Nanobody design against a Demequina SelT/SelW/SelH family protein

The target, a SelT/SelW/SelH family protein from Demequina, possibly a single domain of it: MNIEIEYCVPCGYLDKASDAQKTILSTFGEQIDAVTLKPGNKGVYTFRADGDVIYSKPDEFRIEEIVDTIKARL

The starting binder, a 120-residue nanobody: QVQLQESGGGLVQAGGSLRLSCAASGSTLSRYNTGWYRQAPGKEREFVAGITIRGRTYYADSVKGRFTISRDNDTVYLQMNSLKPEDTAVYYCAAALNYALRQPEYWDYWGQGTQVTVSS

In silico complex, binder last:
Amino acid sequence: MNIEIEYCVPCGYLDKASDAQKTILSTFGEQIDAVTLKPGNKGVYTFRADGDVIYSKPDEFRIEEIVDTIKARL
Amino acid sequence: QVQLQESGGGLVQAGGSLRLSCAASGSTLSRYNTGWYRQAPGKEREFVAGITIRGRTYYADSVKGRFTISRDNDTVYLQMNSLKPEDTAVYYCAAALNYALRQPEYWDYWGQGTQVTVSS
Repeated sequence: MNIEIEYCVPCGYLDKASDAQKTILSTFGEQIDAVTLKPGNKGVYTFRADGDVIYSKPDEFRIEEIVDTIKARL
Repeated sequence: QVQLQESGGGLVQAGGSLRLSCAASGSTLSRYNTGWYRQAPGKEREFVAGITIRGRTYYADSVKGRFTISRDNDTVYLQMNSLKPEDTAVYYCAAALNYALRQPEYWDYWGQGTQVTVSS
């Protein structure tokens, strides 16, 4: 399973995207293949698992819900 | 695959209450993020309420304080109180392994819908 975090560069979302990447990697370790940070624009903040969107704005961002969603996909 | 079935729709007077149910066959809803959408004639489907795998609940602003989503084992409920004519719609249950609750294109499974009609 490959996780992608697409984040808006001009919005300053890198820090929260990096924090989320670390949380996912720390939680799952070798159960997932990678967590990739993808630079984007226009307010994007989207998480994908194997190309399927698992989080997007305007939903409230909560890392624990994303973690549970990843766990259910394993 | 998950097959969803809604029940509990019907005709009710304004100010009344209804309770919708959503049950799954072929799997359990406790393993999915589950939600309710509604669609009035000539309008797009709109988010009503969602409950996550963890049990956290989310609501559209138009229904906050009136509607309550809950889960009991493999059944998800929508308690609808203080109903208004503008709540008239077909209500759909949906399930997904996605935490993208407010956009209908990200839901994997949908029920057939149940009609709710609120008369003035």

The site on the target comprises a strand from V53 to S56, a loop carrying P58, D59, E60 and R62, and a helix from E64 to R73. The binder's CDR3 runs along the strand and loop, while its CDR2 faces the acidic residues of the helix. Residues are numbered sequentially along each chain, not by an antibody scheme, and every mutation is in the binder.

All structures and binding changes here come from a model's assessment of each variant's interface, and none is measured. Each trial starts from, and is compared with, the best design so far, called the template.

Following I53M in CDR2, the binder is predicted to hold the target much more tightly. The binder's I53 only grazes target D68 and A72, whereas M53 packs against both and against T69. The longer, unbranched side chain probably reaches a helix surface that isoleucine cannot cover. Binder Y58 also comes to rest on target E60, and binder L101 on target D59. This variant becomes the template.

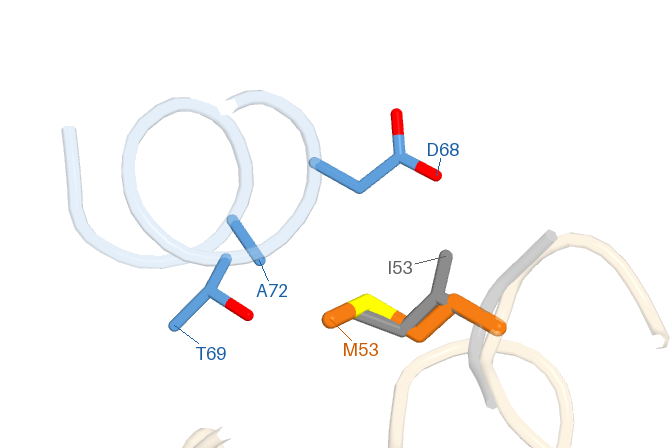
I53M beside target D68, T69 and A72, with the old side chain gray, the new one orange and the target's residues blue. These views use one predicted model apiece and draw its polar contacts as dashes; the discussion ignores those that don't recur across predictions.

Flag on N98T with Q103N, both in CDR3: a large predicted affinity gain. Binder N98 packs on target I54 and hydrogen-bonds to R73, while T98 instead bonds to the backbone of target V53. Binder N103 gives up the glutamine's bond to the target K57 backbone and finds no stable partner. A short hydroxyl side chain may suit the strand edge, but the credit cannot be divided between the mutations. Both join I53M in the template.

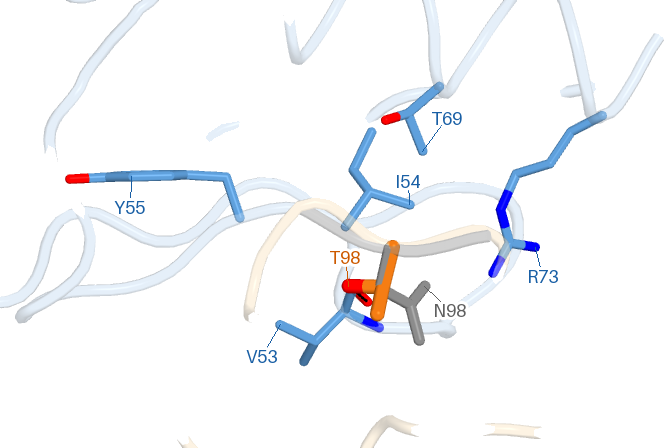
N98T with target V53, I54, Y55, T69 and R73.

With Y99A, the binder likely ranks far below the template. Binder Y99 pairs its backbone with target I54, packs against Y55, E60, R62 and E65, and hydrogen-bonds to the E60 backbone. Alanine keeps only the backbone pairing and the E65 contact, and binder Y58 loses its hydrogen bond to target E60. The tyrosine appears to tie strand, loop and helix together across a space that a methyl group cannot fill.

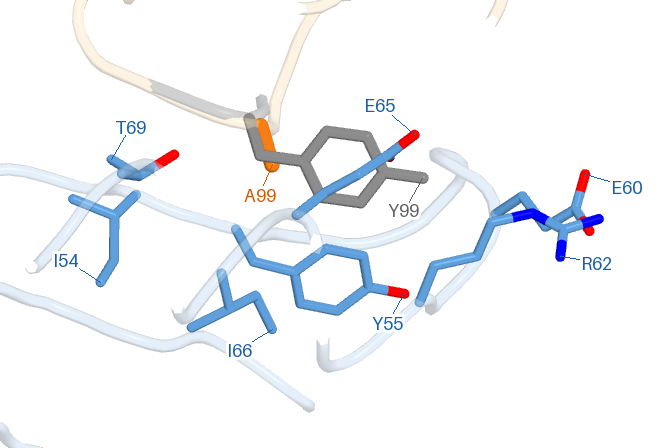
Y99A with target I54, Y55, E60, R62, E65, I66 and T69.

Following Y106D in CDR3, the modelled complex shows severely impaired binding. Either side chain packs on target V53, but a small carboxylate is presumably a poorer cover for valine than an aromatic ring. The effect spreads, as binder Y58 loses its bond to target E60 and binder Y99 leaves target R62.

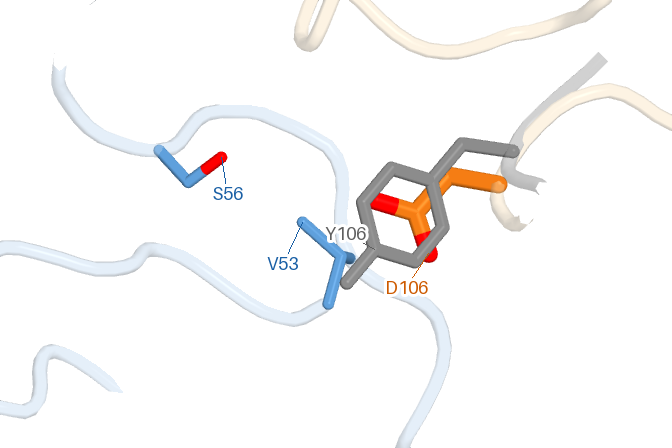
Y106D with target V53 and S56.

In a word, the prediction for Y58R in CDR2 is worse, and by a wide margin. Arginine still packs on target E60 but does not reproduce the tyrosine's hydrogen bond. Binder R56 trades its salt bridges with target E64 and E65 for one with E60, and binder Y99 stops packing on E60. Positive charge looks attractive beside an acidic loop, yet here it seems to unsettle an existing network.

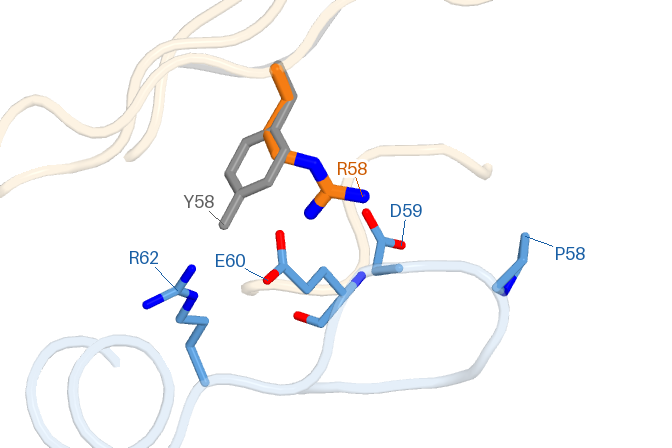
Y58R with target P58, D59, E60 and R62.

Following R31K and R54D, the binder is expected to bind far less tightly. No reliable pose emerges, so only the old contacts offer clues. Binder R31 merely brushes target A72, while binder R54 lies against target E64 and E65 and forms a salt bridge with D68. Putting a negative charge among those acids is the likelier cause, although it is not tested alone.

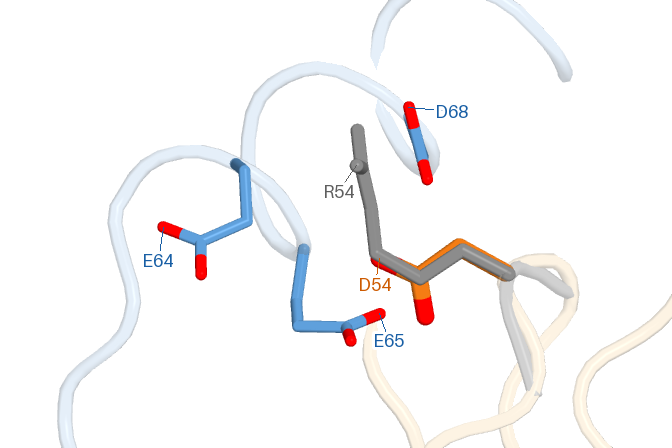
R54D overlaid on the template's pose, with target E64, E65 and D68.

Flag on A100V with R102T: a large predicted affinity loss. In the template, binder A100 sits against target Y55, and binder R102 packs on target P58 and D59 while bonding to D59 through its backbone. The variant cannot be placed with confidence. Valine may crowd the strand, threonine may cover too little of the loop, or both.

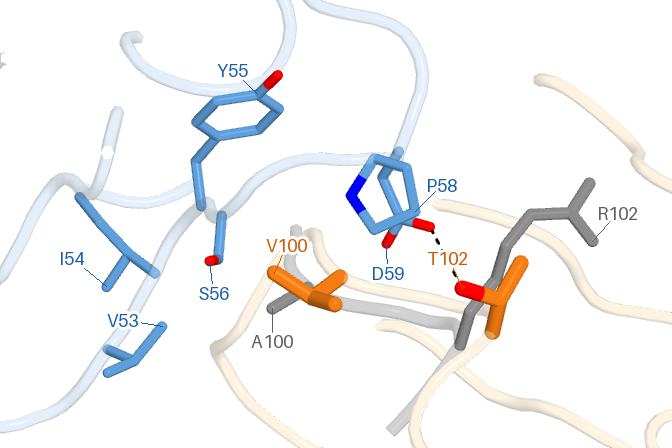
A100V and R102T with target V53, I54, Y55, S56, P58 and D59.

With N33S and T98N, the binder is predicted to rank well below the template. Binder position 33, in CDR1, loses only a faint contact with target T69. The restored N98 packs on target I54 again but lacks threonine's bond to the V53 backbone. This supports a role for T98 in the earlier gain, though N33S prevents a clean test.

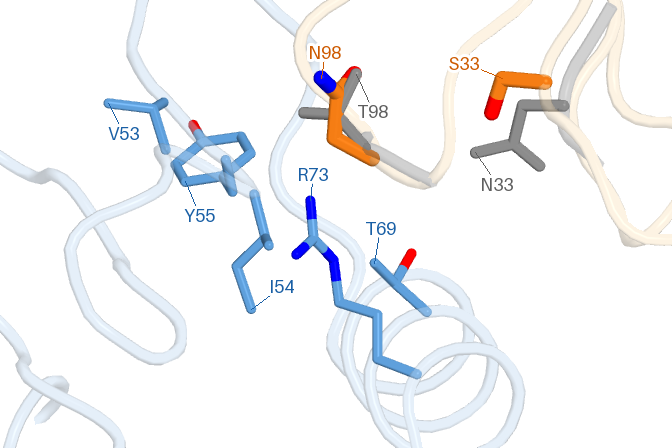
T98N and N33S with target V53, I54, Y55, T69 and R73.

Following Y58H and T98R, the complex shows much weaker predicted binding. Binder H58 has no lasting contact where tyrosine engaged target E60. Binder R98 keeps the bond to the target V53 backbone and adds packing on V53 and I54, but brings its charge close to target R73. That repulsion and the lost E60 contact are both plausible costs, so the backbone bond alone does not secure the result.

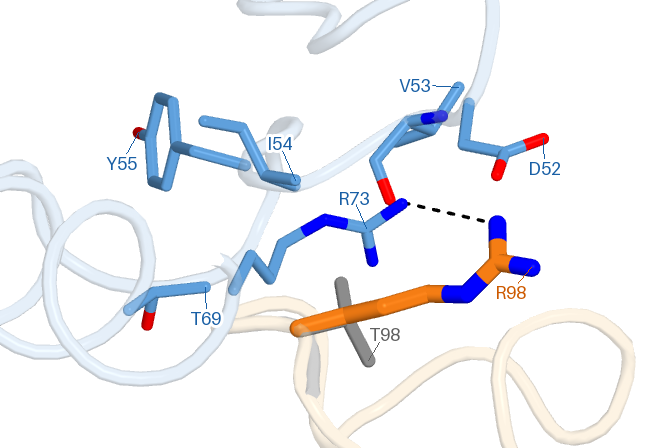
T98R with target D52, V53, I54, Y55, T69 and R73.

Summed up briefly, T98W is predicted to be much worse. The hydroxyl that bonds to the target V53 backbone is gone, and the model finds no dependable binding arrangement. As the only mutation, tryptophan bears the loss, probably because its bulky ring fits badly where CDR3 meets the strand.

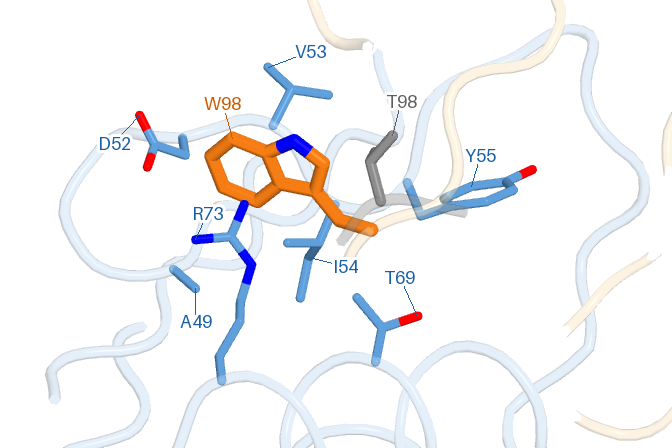
T98W overlaid on the template's pose, with target A49, D52, V53, I54, Y55, T69 and R73.

Following A100I and R102Q, the binder is expected to grip the target far more weakly. Its placement is uncertain, as it was with valine at binder position 100. A branched side chain may again be too large against target Y55, but the arginine that covers target P58 and D59 is also missing in both trials.

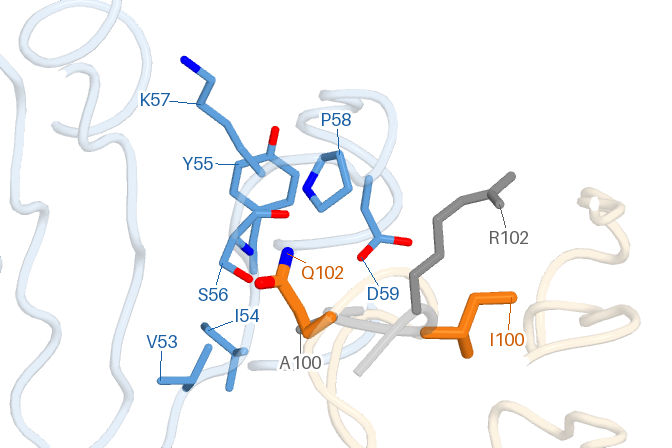
A100I and R102Q overlaid on the template's pose, with target V53, I54, Y55, S56, K57, P58 and D59.

Flag on Y99V with R102T: a steep drop in predicted affinity. Binder V99 keeps the backbone pairing with target I54 and packs on Y55 and E65, but reaches neither E60 nor R62. Binder T102 leaves target P58 while keeping hold of D59 and adding a hydrogen bond to it. The loss resembles that of Y99A. Since R102T permits a defined pose here, A100V becomes the stronger suspect in their earlier pairing.

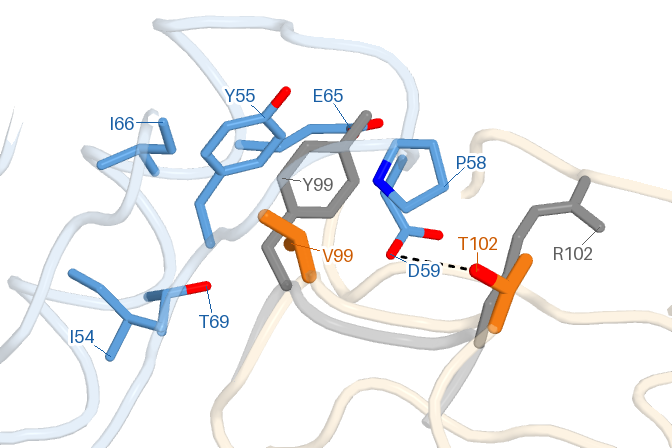
Y99V and R102T with target I54, Y55, P58, D59, E65, I66 and T69.

With T52S and L101D, the binder likely falls far behind the template. Binder T52 packs on and hydrogen-bonds to target E65, and the backbone of binder L101 bonds to target D59. Serine and aspartate could in principle keep those bonds, yet no convincing pose results. A new acid near target D59 may be repelled, and the missing threonine methyl may also matter.

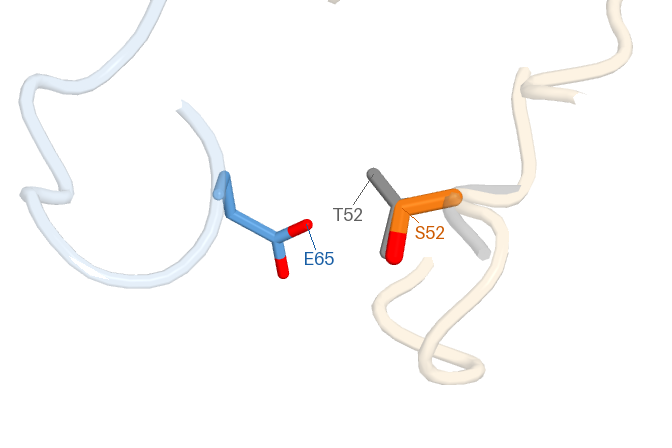
T52S overlaid on the template's pose, with target E65.

Following T52Y and L97I, the modelled complex shows greatly reduced binding. Tyrosine puts a large ring where binder T52 meets target E65. Isoleucine moves the branch point of binder L97, which packs on target R73 and bonds to it through the backbone. Either could spoil the fit, and without a trustworthy pose the contacts cannot say which.

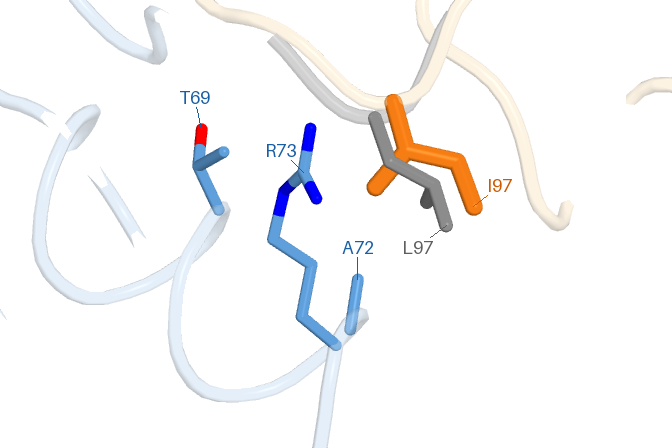
L97I with target T69, A72 and R73.

The short verdict on T98F with A100M is much worse predicted binding. Both mutations enlarge small binder residues that lie along the target strand, at V53 and Y55 respectively, and the pose is unresolved. This fits the idea that CDR3 needs a close approach here.

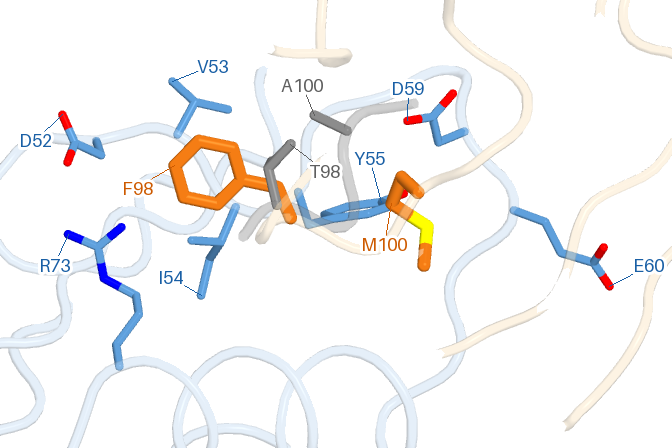
T98F and A100M with target D52, V53, I54, Y55, D59, E60 and R73.

Following Y99D and Y106S, the binder is predicted to bind much less tightly. The model cannot settle on a pose once both rings are gone, as might be expected from the single mutations at these positions. Binder D99 would also put a negative charge near target E60 and E65.

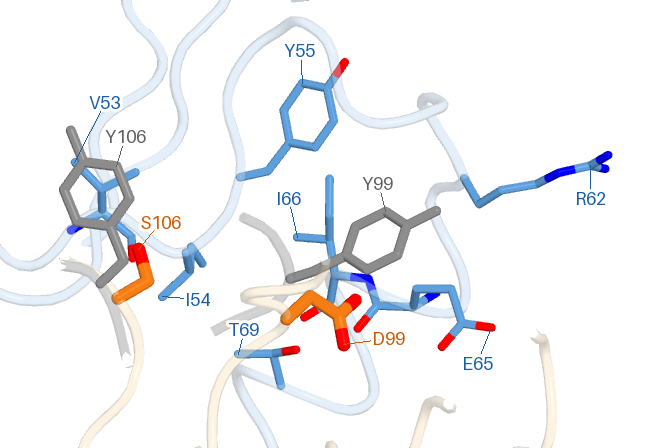
Y99D and Y106S overlaid on the template's pose, with target V53, I54, Y55, R62, E65, I66 and T69.

Flag on T52D with T98G: a major loss of expected affinity. The binder's position is again unclear. Aspartate would face target E65 with a like charge, while glycine removes the hydroxyl that meets the target V53 backbone and may loosen CDR3. Their effects cannot be separated.

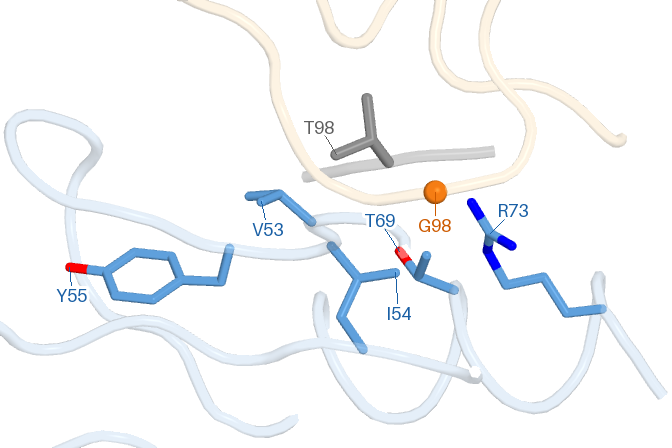
T98G overlaid on the template's pose, with target V53, I54, Y55, T69 and R73.

With R54P and Y99F, the binder likely ranks far beneath the template. Proline removes the salt bridge to target D68 and may distort CDR2. Phenylalanine keeps the ring but lacks the hydroxyl that bonds to the target E60 backbone. With no firm pose and so disruptive a partner mutation, the value of that hydroxyl remains open.

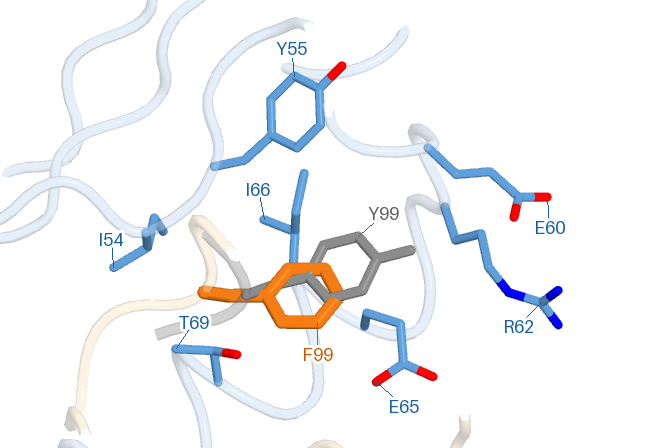
Y99F with target I54, Y55, E60, R62, E65, I66 and T69.

Following L97I and T98Y, the complex shows badly impaired binding in the prediction. The template's contacts with target R73 and V53 give way to an ill-defined pose. Tyrosine at binder position 98 fares like the other aromatics there, so the result says little about L97I itself.

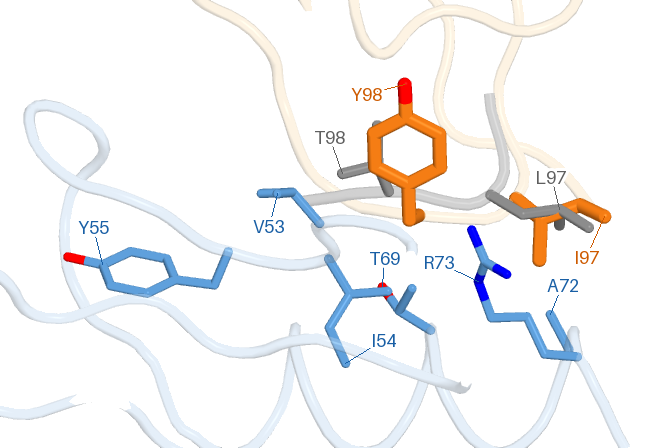
T98Y and L97I overlaid on the template's pose, with target V53, I54, Y55, T69, A72 and R73.

The best design overall carries I53M, N98T and Q103N, has a confidently modelled interface, and is predicted to bind far better than the start: QVQLQESGGGLVQAGGSLRLSCAASGSTLSRYNTGWYRQAPGKEREFVAGITMRGRTYYADSVKGRFTISRDNDTVYLQMNSLKPEDTAVYYCAAALTYALRNPEYWDYWGQGTQVTVSS

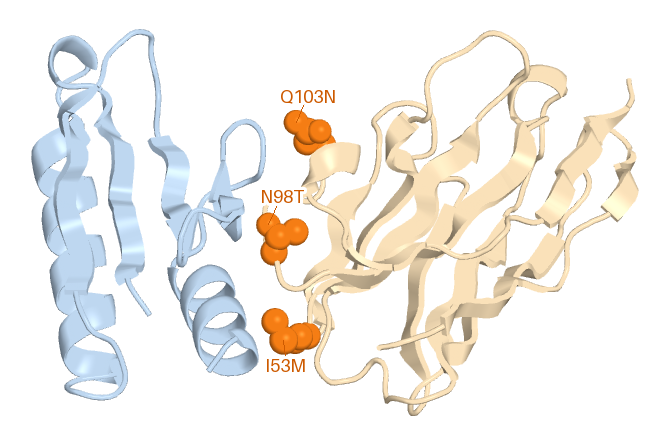
The whole final complex, with the target pale blue, the binder pale orange and the side chains that differ from the start as orange spheres.

Against the target helix, the predictions favor a long, flexible hydrophobic side chain at binder position 53, with methionine covering target D68, T69 and A72. Along the strand and loop they favor binder tyrosines: Y99 pairing with target I54 and reaching across to E60, R62 and E65, Y58 bonding to target E60, and Y106 covering target V53. Binder position 98 does best as threonine, bonded to the target V53 backbone.

The evidence elsewhere is less direct, coming from paired mutations or modelled contacts alone. It favors keeping binder T52 at target E65, the binder arginines R54 and R56 by the acidic helix, and a small binder A100 against target Y55. It also favors leaving binder L97 on target R73, and binder L101 and R102 at target D59. The predictions argue against bulky residues at binder positions 98 and 100, against shrinking the interface tyrosines or swapping Y58 for arginine, and against new acidic side chains facing this already acidic site.